The target is a DUF3343 domain-containing protein from Candidatus Coproplasma.

Target sequence: MTEILAVFRSRTQAIDCKTKLCAHGVPAAVVATPSELKLGCGFSVKFPAGIQKTAKLIIARAGYSAFYGYVSMISGPNGYFIKKR

Starting nanobody, numbered sequentially along its chain: EVQLVESGGGLVQAGGSLRLSCAASGSISSILEMGWYRQAPGKQRVVVASIDGGGRLDYSNSVKGRFTISRDNAKNTVYLQMNSLKPEDTAVYYCWLEDSTYTPYWGQGTQVTVSS

Backbone model:
């Protein structure tokens, strides 16, 4: 199953985002932003791609100032790869 | 179950061209996206090119203008035309497909080696 990362430049906003998503029934976790993105240190919120429409609406309404965008984590034979959305 | 089979890889001199093919078979739901990613030894996987169900194209900056992705919907086949090849393009190239349930599939990979 493909997963989506919401990429943040703020740990506090990532944690708030995860908390808000979980409160609305979206399974979410805070993870370190993958180094493949070359964005330096940061935090991302991971959630299933199948619920992304709901998750994206919640994030859009929250209006996080440190929100950078979304990427997909897609499984491959030797782990995952990242695709910017 | 979906199976992806890549072909067309090989050894080519810098400046040369190769065309990769990837044919999808099996019980295929609606396709959200097909594409190519590559991995060189000791390097991270990087997306090269993709095409979605509506025909929207996406390329990495390192291949724009040199590589062209296209799709034959009747055959569920995607192609990657690689022109002006550089030694930096040397990698294993993998085809992938994401279906409408967000389930990813991938092929076994095909080696592309570009000699200087």
């Amino acid at each position: 199953m493909t997963e989506i990362l919401a990429v943040f430049r703020s740990r506090t906003q990532a944690i708030d985002c995860k908390t808000k998503l979980c409160a609305h029934g979206v399974p979410a976790a805070v993870v370190a932003t993958p180094s493949e993105l070359k964005l330096g240190c940061g935090f991302s919120v991971k959630f299933p791609a199948g619920i992304q429409k709901t998750a994206k609406l919640i994030i859009a309404r929250a209006g996080y100032s440190a929100f950078y965008g979304y990427v997909s984590m897609i499984s491959g034979p030797n782990g995952y790869f990242i695709k910017k959305r | 179950e979906v199976q992806l089979v890549e072909s067309g890889g090989g050894l080519v001199q810098a400046g040369g061209s190769l065309r990769l093919s990837c044919a999808a078979s099996g019980s295929i739901s609606s396709i959200l996206e097909m594409g190519w990613y590559r991995q060189a030894p000791g390097k991270q996987r990087v997306v090269v090119a993709s095409i979605d169900g509506g025909g929207r194209l996406d390329y990495s900056n390192s291949v724009k203008g040199r590589f062209t992705i296209s799709r034959d919907n009747a055959k569920n086949t995607v192609y990657l035309q690689m022109n002006s090849l550089k030694p930096e393009d040397t990698a294993v190239y993998y085809c992938w497909l994401e279906d409408s349930t967000y389930t990813p599939y991938w092929g076994q990979g095909t080696q592309v080696t570009v000699s200087s």

All structures and changes in binding described here are predictions, not measurements.

The first design, S50Q/D58F/W96R/P104S, is predicted to weaken binding greatly, and the model cannot place it reliably on the target. In the starting nanobody, W96 in CDR3 rests against the target's I74, F81 and K83, while P104 lies against its M1, I74 and S75. From CDR2, D58 forms a salt bridge with the same K83 and S50 just brushes it. Removing an acid and introducing an arginine beside that lysine is plausibly unfavorable, though the four replacements cannot be judged separately. The starting sequence remains the reference, the design against which the next is compared.

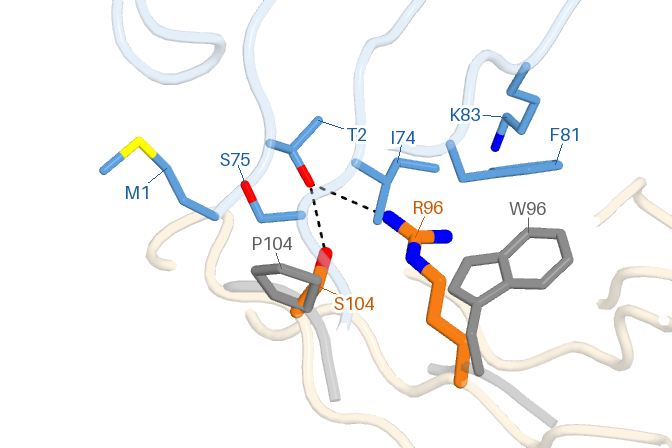
P104S and W96R near target M1, T2, I74, S75, F81 and K83, with old side chains in gray, new ones in orange and target residues in blue. Dashes in these pictures mark polar contacts in a single prediction; the description keeps to bonds found in a majority of the models.

Y102W/P104N, both in CDR3, is predicted to boost binding. W102 keeps the backbone-to-backbone hydrogen bond that tyrosine makes with target T2. It gives up the hydrogen bond to target Q52 and the contact with G50, and lies against T2, A49 and Q52. N104 stays against target I74 and trades proline's contacts with M1 and S75 for a hydrogen bond to T2. Nearby, the binder's framework W106 now reaches target I74 and F81, although its R45 loses a hydrogen bond to the backbone of target Y80. The broader ring, the new polar contact and the closer fit of W106 could each contribute. This becomes the reference.

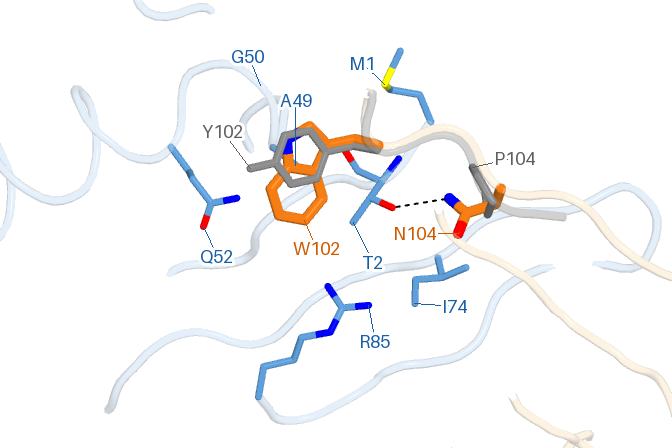
Y102W and P104N with target M1, T2, A49, G50, Q52, I74 and R85.

With S29P/T103R, predicted binding is essentially unchanged. Position 29 in CDR1 makes no lasting contact as either serine or proline. In CDR3, the longer R103 just grazes target M1, which threonine does not, but this brings no evident benefit. Neither replacement is kept.

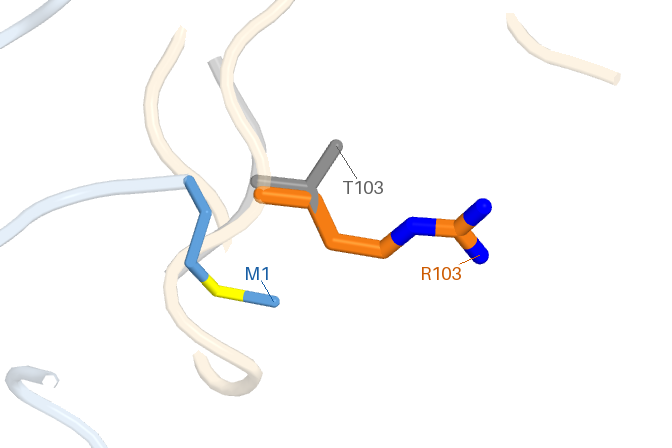
T103R beside target M1.

E33R/D58T/W96F/E98L is much less likely to bind, by the model, which finds no convincing arrangement for the complex. In the reference, the binder's acids surround a basic patch on the target: E33 in CDR1 pairs with K83 and R85, D58 with K83, and E98 in CDR3 with R85, while also hydrogen bonding to T2. This design removes all those negative charges, adds a positive one and shrinks the ring at 96. Lost charge complementarity is a likely explanation, and the reference stands.

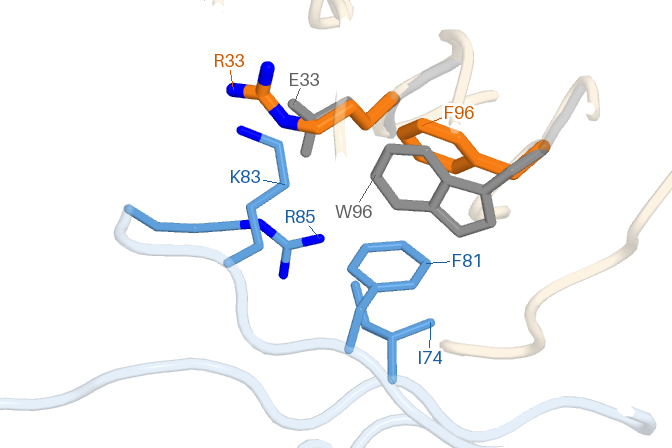
E33R and W96F overlaid on the reference pose, with target I74, F81, K83 and R85.

D58F/W96F/E98Q/N104R is predicted to diminish binding sharply, again with no dependable model of the complex. E33 survives here, but the salt bridges from D58 to target K83 and from E98 to target R85 can no longer form. Glutamine preserves the shape of glutamate without its charge, and arginine at 104 puts a long cation where a short amide bonds to target T2. Phenylalanine may also cover target I74 and F81 less fully than tryptophan. The design is set aside.

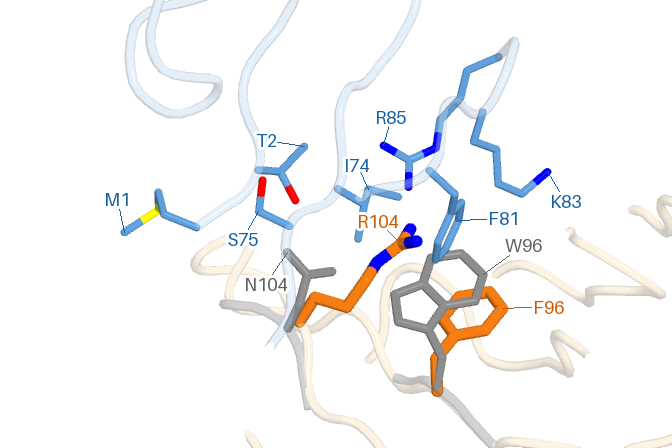
N104R and W96F superimposed on the reference pose, with target M1, T2, I74, S75, F81, K83 and R85.

S29P/D58Q leaves predicted binding about where it is. P29 again stays clear of the target, while Q58 exchanges the salt bridge to target K83 for a hydrogen bond to the same lysine. The charge at 58 therefore seems dispensable, at least when a polar contact remains and the binder's E33 and E98 are intact. With nothing gained, the reference keeps D58.

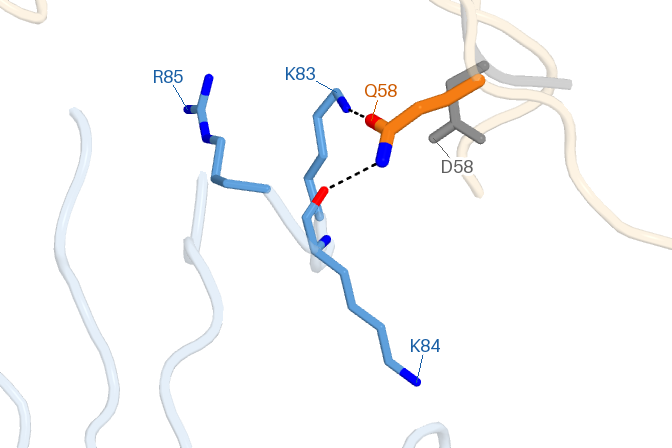
D58Q with target K83, K84 and R85.

For E33L/S50F/D58S/N104L, the model predicts far weaker binding and settles on no clear docking. In the reference, S50 hydrogen bonds to target K83, joining E33 and D58 around its charged tip. Leucine and phenylalanine cannot supply those interactions, and serine at 58 may be too short to do so. L104 also lacks the amide that bonds to target T2. Taking away so many polar partners probably costs more than the added hydrophobic surface returns, and none of this is retained.

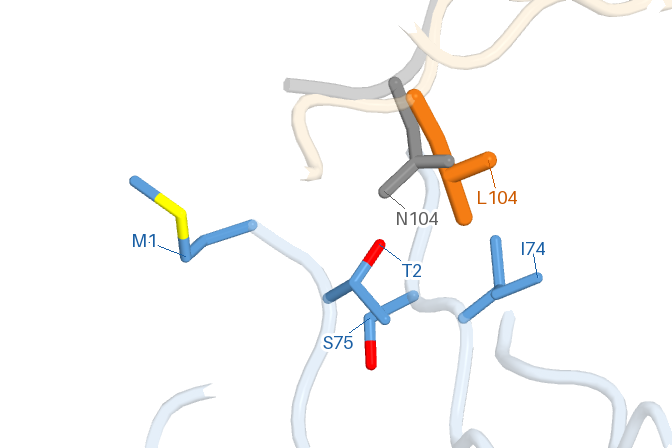
N104L placed on the reference pose, with target M1, T2, I74 and S75.

S50N/T101D is predicted to weaken binding severely, leaving the nanobody's position uncertain. Asparagine can form hydrogen bonds, but it is larger than serine and may not fit where S50 meets target K83. T101, in CDR3, only skims target M1 in the reference. That makes position 50 the more obvious suspect, although a new charge at 101 could also disturb the loop. The reference is unchanged.

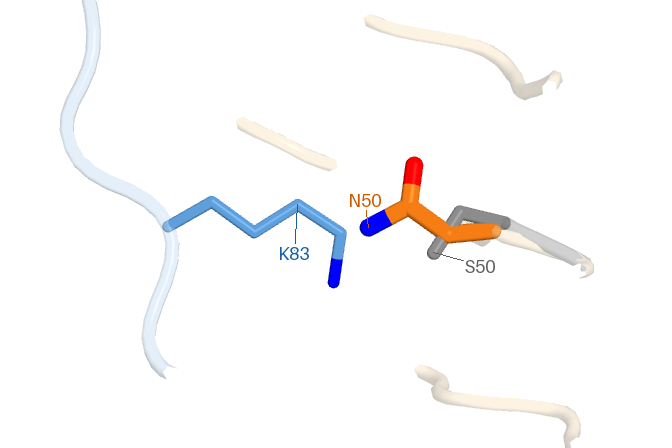
S50N overlaid on the reference pose beside target K83.

By the model, W96M/E98D/T101K/N104R is far less likely to bind, and no trustworthy complex emerges. Methionine is hydrophobic but lacks the flat face that W96 presents to target I74, F81 and K83. Aspartate keeps the charge at 98 with less reach toward target T2 and R85. K101 and R104 meanwhile add positive charge near the target's N-terminus. Any of these could be responsible, and all are dropped.

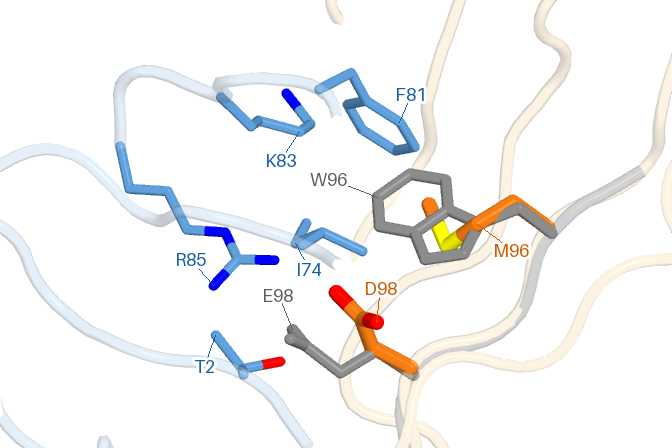
W96M and E98D superimposed on the reference pose, with target T2, I74, F81, K83 and R85.

A large loss of binding is predicted for S50D/E98V, whose orientation on the target cannot be established. An acid at 50 might seem a good partner for target K83, but it would sit near the binder's own E33 and D58 and needs more room than serine. Valine at 98 can make neither the salt bridge to target R85 nor the hydrogen bond to T2. Moving a negative charge within the interface apparently does not preserve its value, so the reference stays.

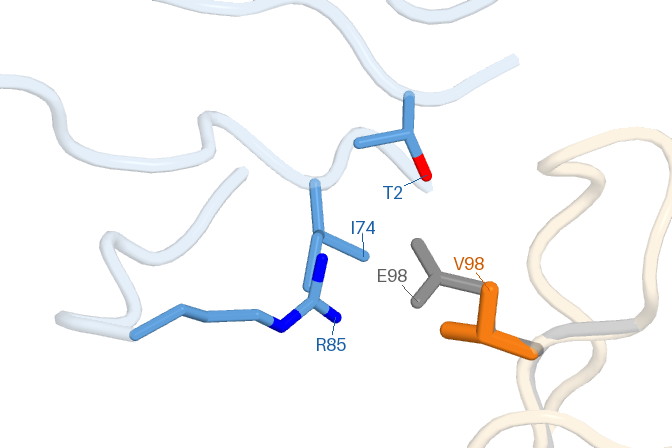
E98V placed on the reference pose, with target T2, I74 and R85.

W96I/N104E is also predicted to diminish binding greatly, with no reliable placement. Isoleucine offers much less surface than tryptophan to target I74, F81 and K83. Glutamate lengthens the side chain at 104 and puts a charge beside the hydrophobic I74, where asparagine is neutral. Every design lacking W96 has fared badly so far, which suggests that the large ring matters, though each carries other replacements. This one is discarded too.

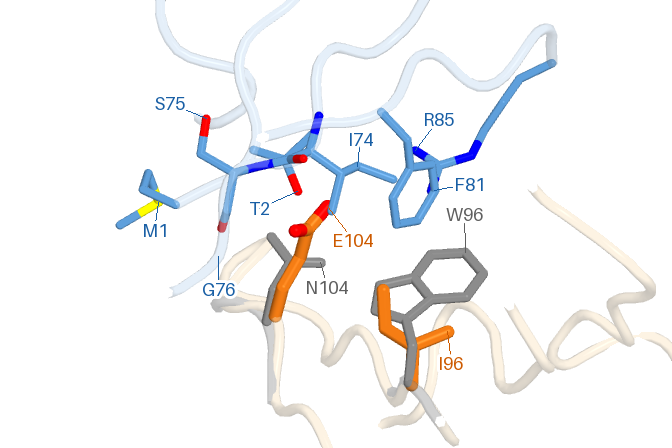
N104E and W96I overlaid on the reference pose, with target M1, T2, I74, S75, G76, F81 and R85.

S29P/D52T/G53S/T103R is predicted to strengthen binding. R103 now settles against target M1, while positions 29, 52 and 53 make no persistent contact before or after. Since S29P/T103R alone makes no appreciable difference, the CDR2 pair D52T/G53S seems to be needed for the gain, by itself or together with the others. It might alter the shape of the loop, but the contacts do not show how. All four replacements enter the new reference.

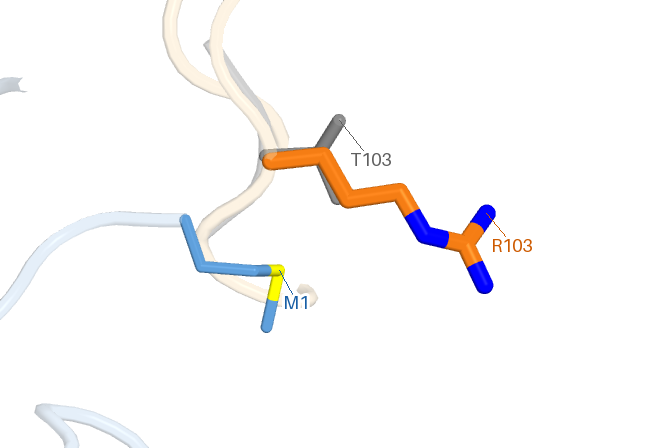
T103R next to target M1.

L32K/D58E/W102Y/N104P is predicted to weaken binding considerably, although the complex can still be modelled. K32 in CDR1 stays off the target, and E58 keeps the salt bridge to target K83. Restoring Y102 and P104 recovers the hydrogen bond to target Q52 and proline's contact with M1, but removes the side-chain hydrogen bond from 104 to T2. The binder's W106 also loses target I74, and its S50 no longer bonds to K83. The result is consistent with the earlier benefit of W102 and N104, though the other two replacements may share the cost. The reference holds.

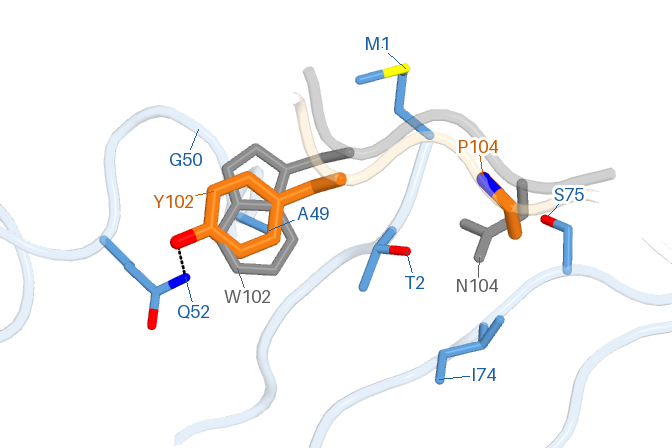
W102Y and N104P with target M1, T2, A49, G50, Q52, I74 and S75.

S50A/T101N makes the nanobody much less likely to bind, according to the model. Alanine lacks the hydroxyl that bonds to target K83, while N101 skims target M1 much as threonine does. The interface also shifts: the binder's Y37 loses target F81 and its Q44 loses E36, and new hydrogen bonds from N104 to target S75 evidently do not compensate. Both smaller and larger residues at 50 have now accompanied large predicted losses, suggesting a need for a small hydroxyl, although none is tested alone. S50 and T101 stay.

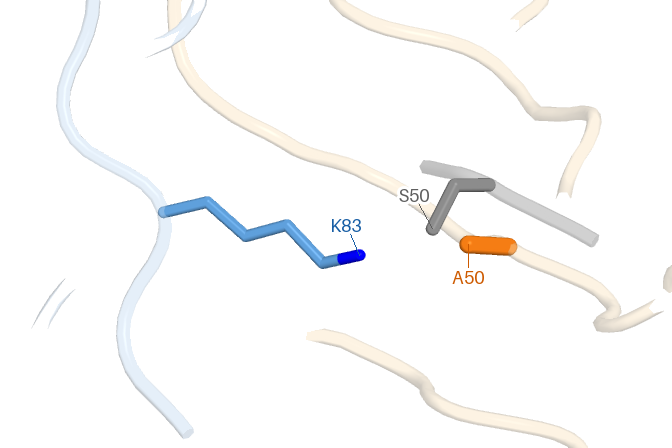
S50A beside target K83.

The model predicts that L32R/L57T boosts binding. Neither position 32 in CDR1 nor position 57 in CDR2 holds a contact with the target, before or after. The only gain is that the binder's framework V47 comes against target K83. Exchanging two leucines for polar residues may subtly adjust the surrounding loops, but the contacts offer little explanation. Both replacements are carried into the reference.

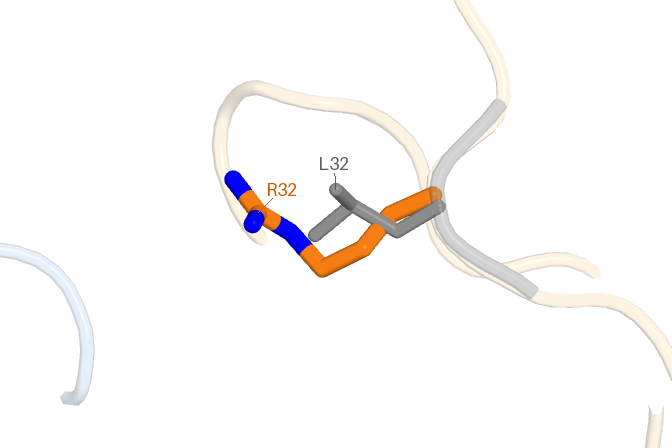
L32R, with no target residue close enough to be drawn.

W102Y/R103T, which restores two starting residues in CDR3, is predicted to diminish binding. Y102 keeps the backbone hydrogen bond to target T2, touches G50 and hydrogen bonds to Q52 where tryptophan lies against it. T103 loses arginine's contact with target M1. Broad coverage of this edge of the target seems to be worth more than tyrosine's hydrogen bond, though the two effects are not separated. The reference keeps W102 and R103.

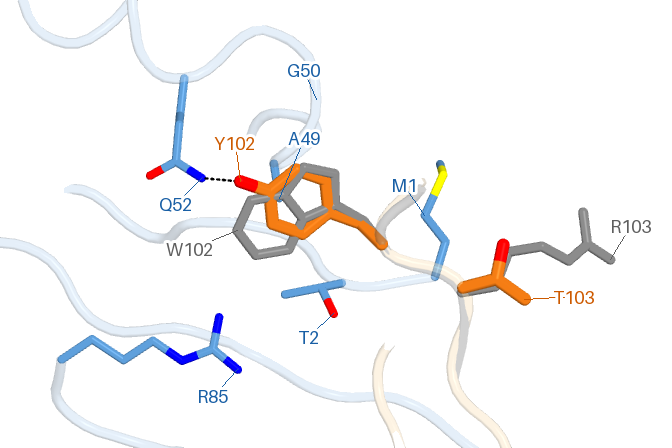
W102Y and R103T with target M1, T2, A49, G50, Q52 and R85.

The best design overall is thus the one reached with L32R/L57T, which differs from the start by S29P/L32R/D52T/G53S/L57T/Y102W/T103R/P104N. It is predicted to bind far better than the starting nanobody, and its interface is modelled with confidence.

Final sequence: EVQLVESGGGLVQAGGSLRLSCAASGSIPSIREMGWYRQAPGKQRVVVASITSGGRTDYSNSVKGRFTISRDNAKNTVYLQMNSLKPEDTAVYYCWLEDSTWRNYWGQGTQVTVSS

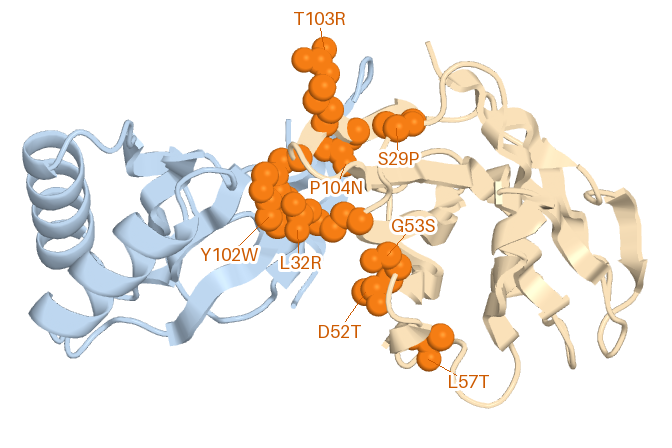
The whole final complex, with the target in pale blue, the binder in pale orange and side chains that differ from the start as orange spheres.

The predictions favor a binder that covers the target's strand residues I74 and F81 with large aromatic side chains, here W96 and W106, supported on F81 by framework Y37 and V47. For the target's basic K83 and R85, they favor glutamates at binder positions 33 and 98, a serine at 50, and a polar partner at 58, where glutamine does about as well as aspartate. Around the target's N-terminus, the preferred CDR3 has W102 against T2, A49 and Q52, R103 against M1, and a small neutral N104 bonding to T2.

They disfavor designs that strip the acids facing the basic patch, replace W96, or change the small hydroxyl at 50, with the caution that these lessons all come from combined replacements. The favored changes at binder positions 32, 52, 53 and 57 make no lasting target contact, so residues just outside the interface are also worth varying once the central contacts are in place.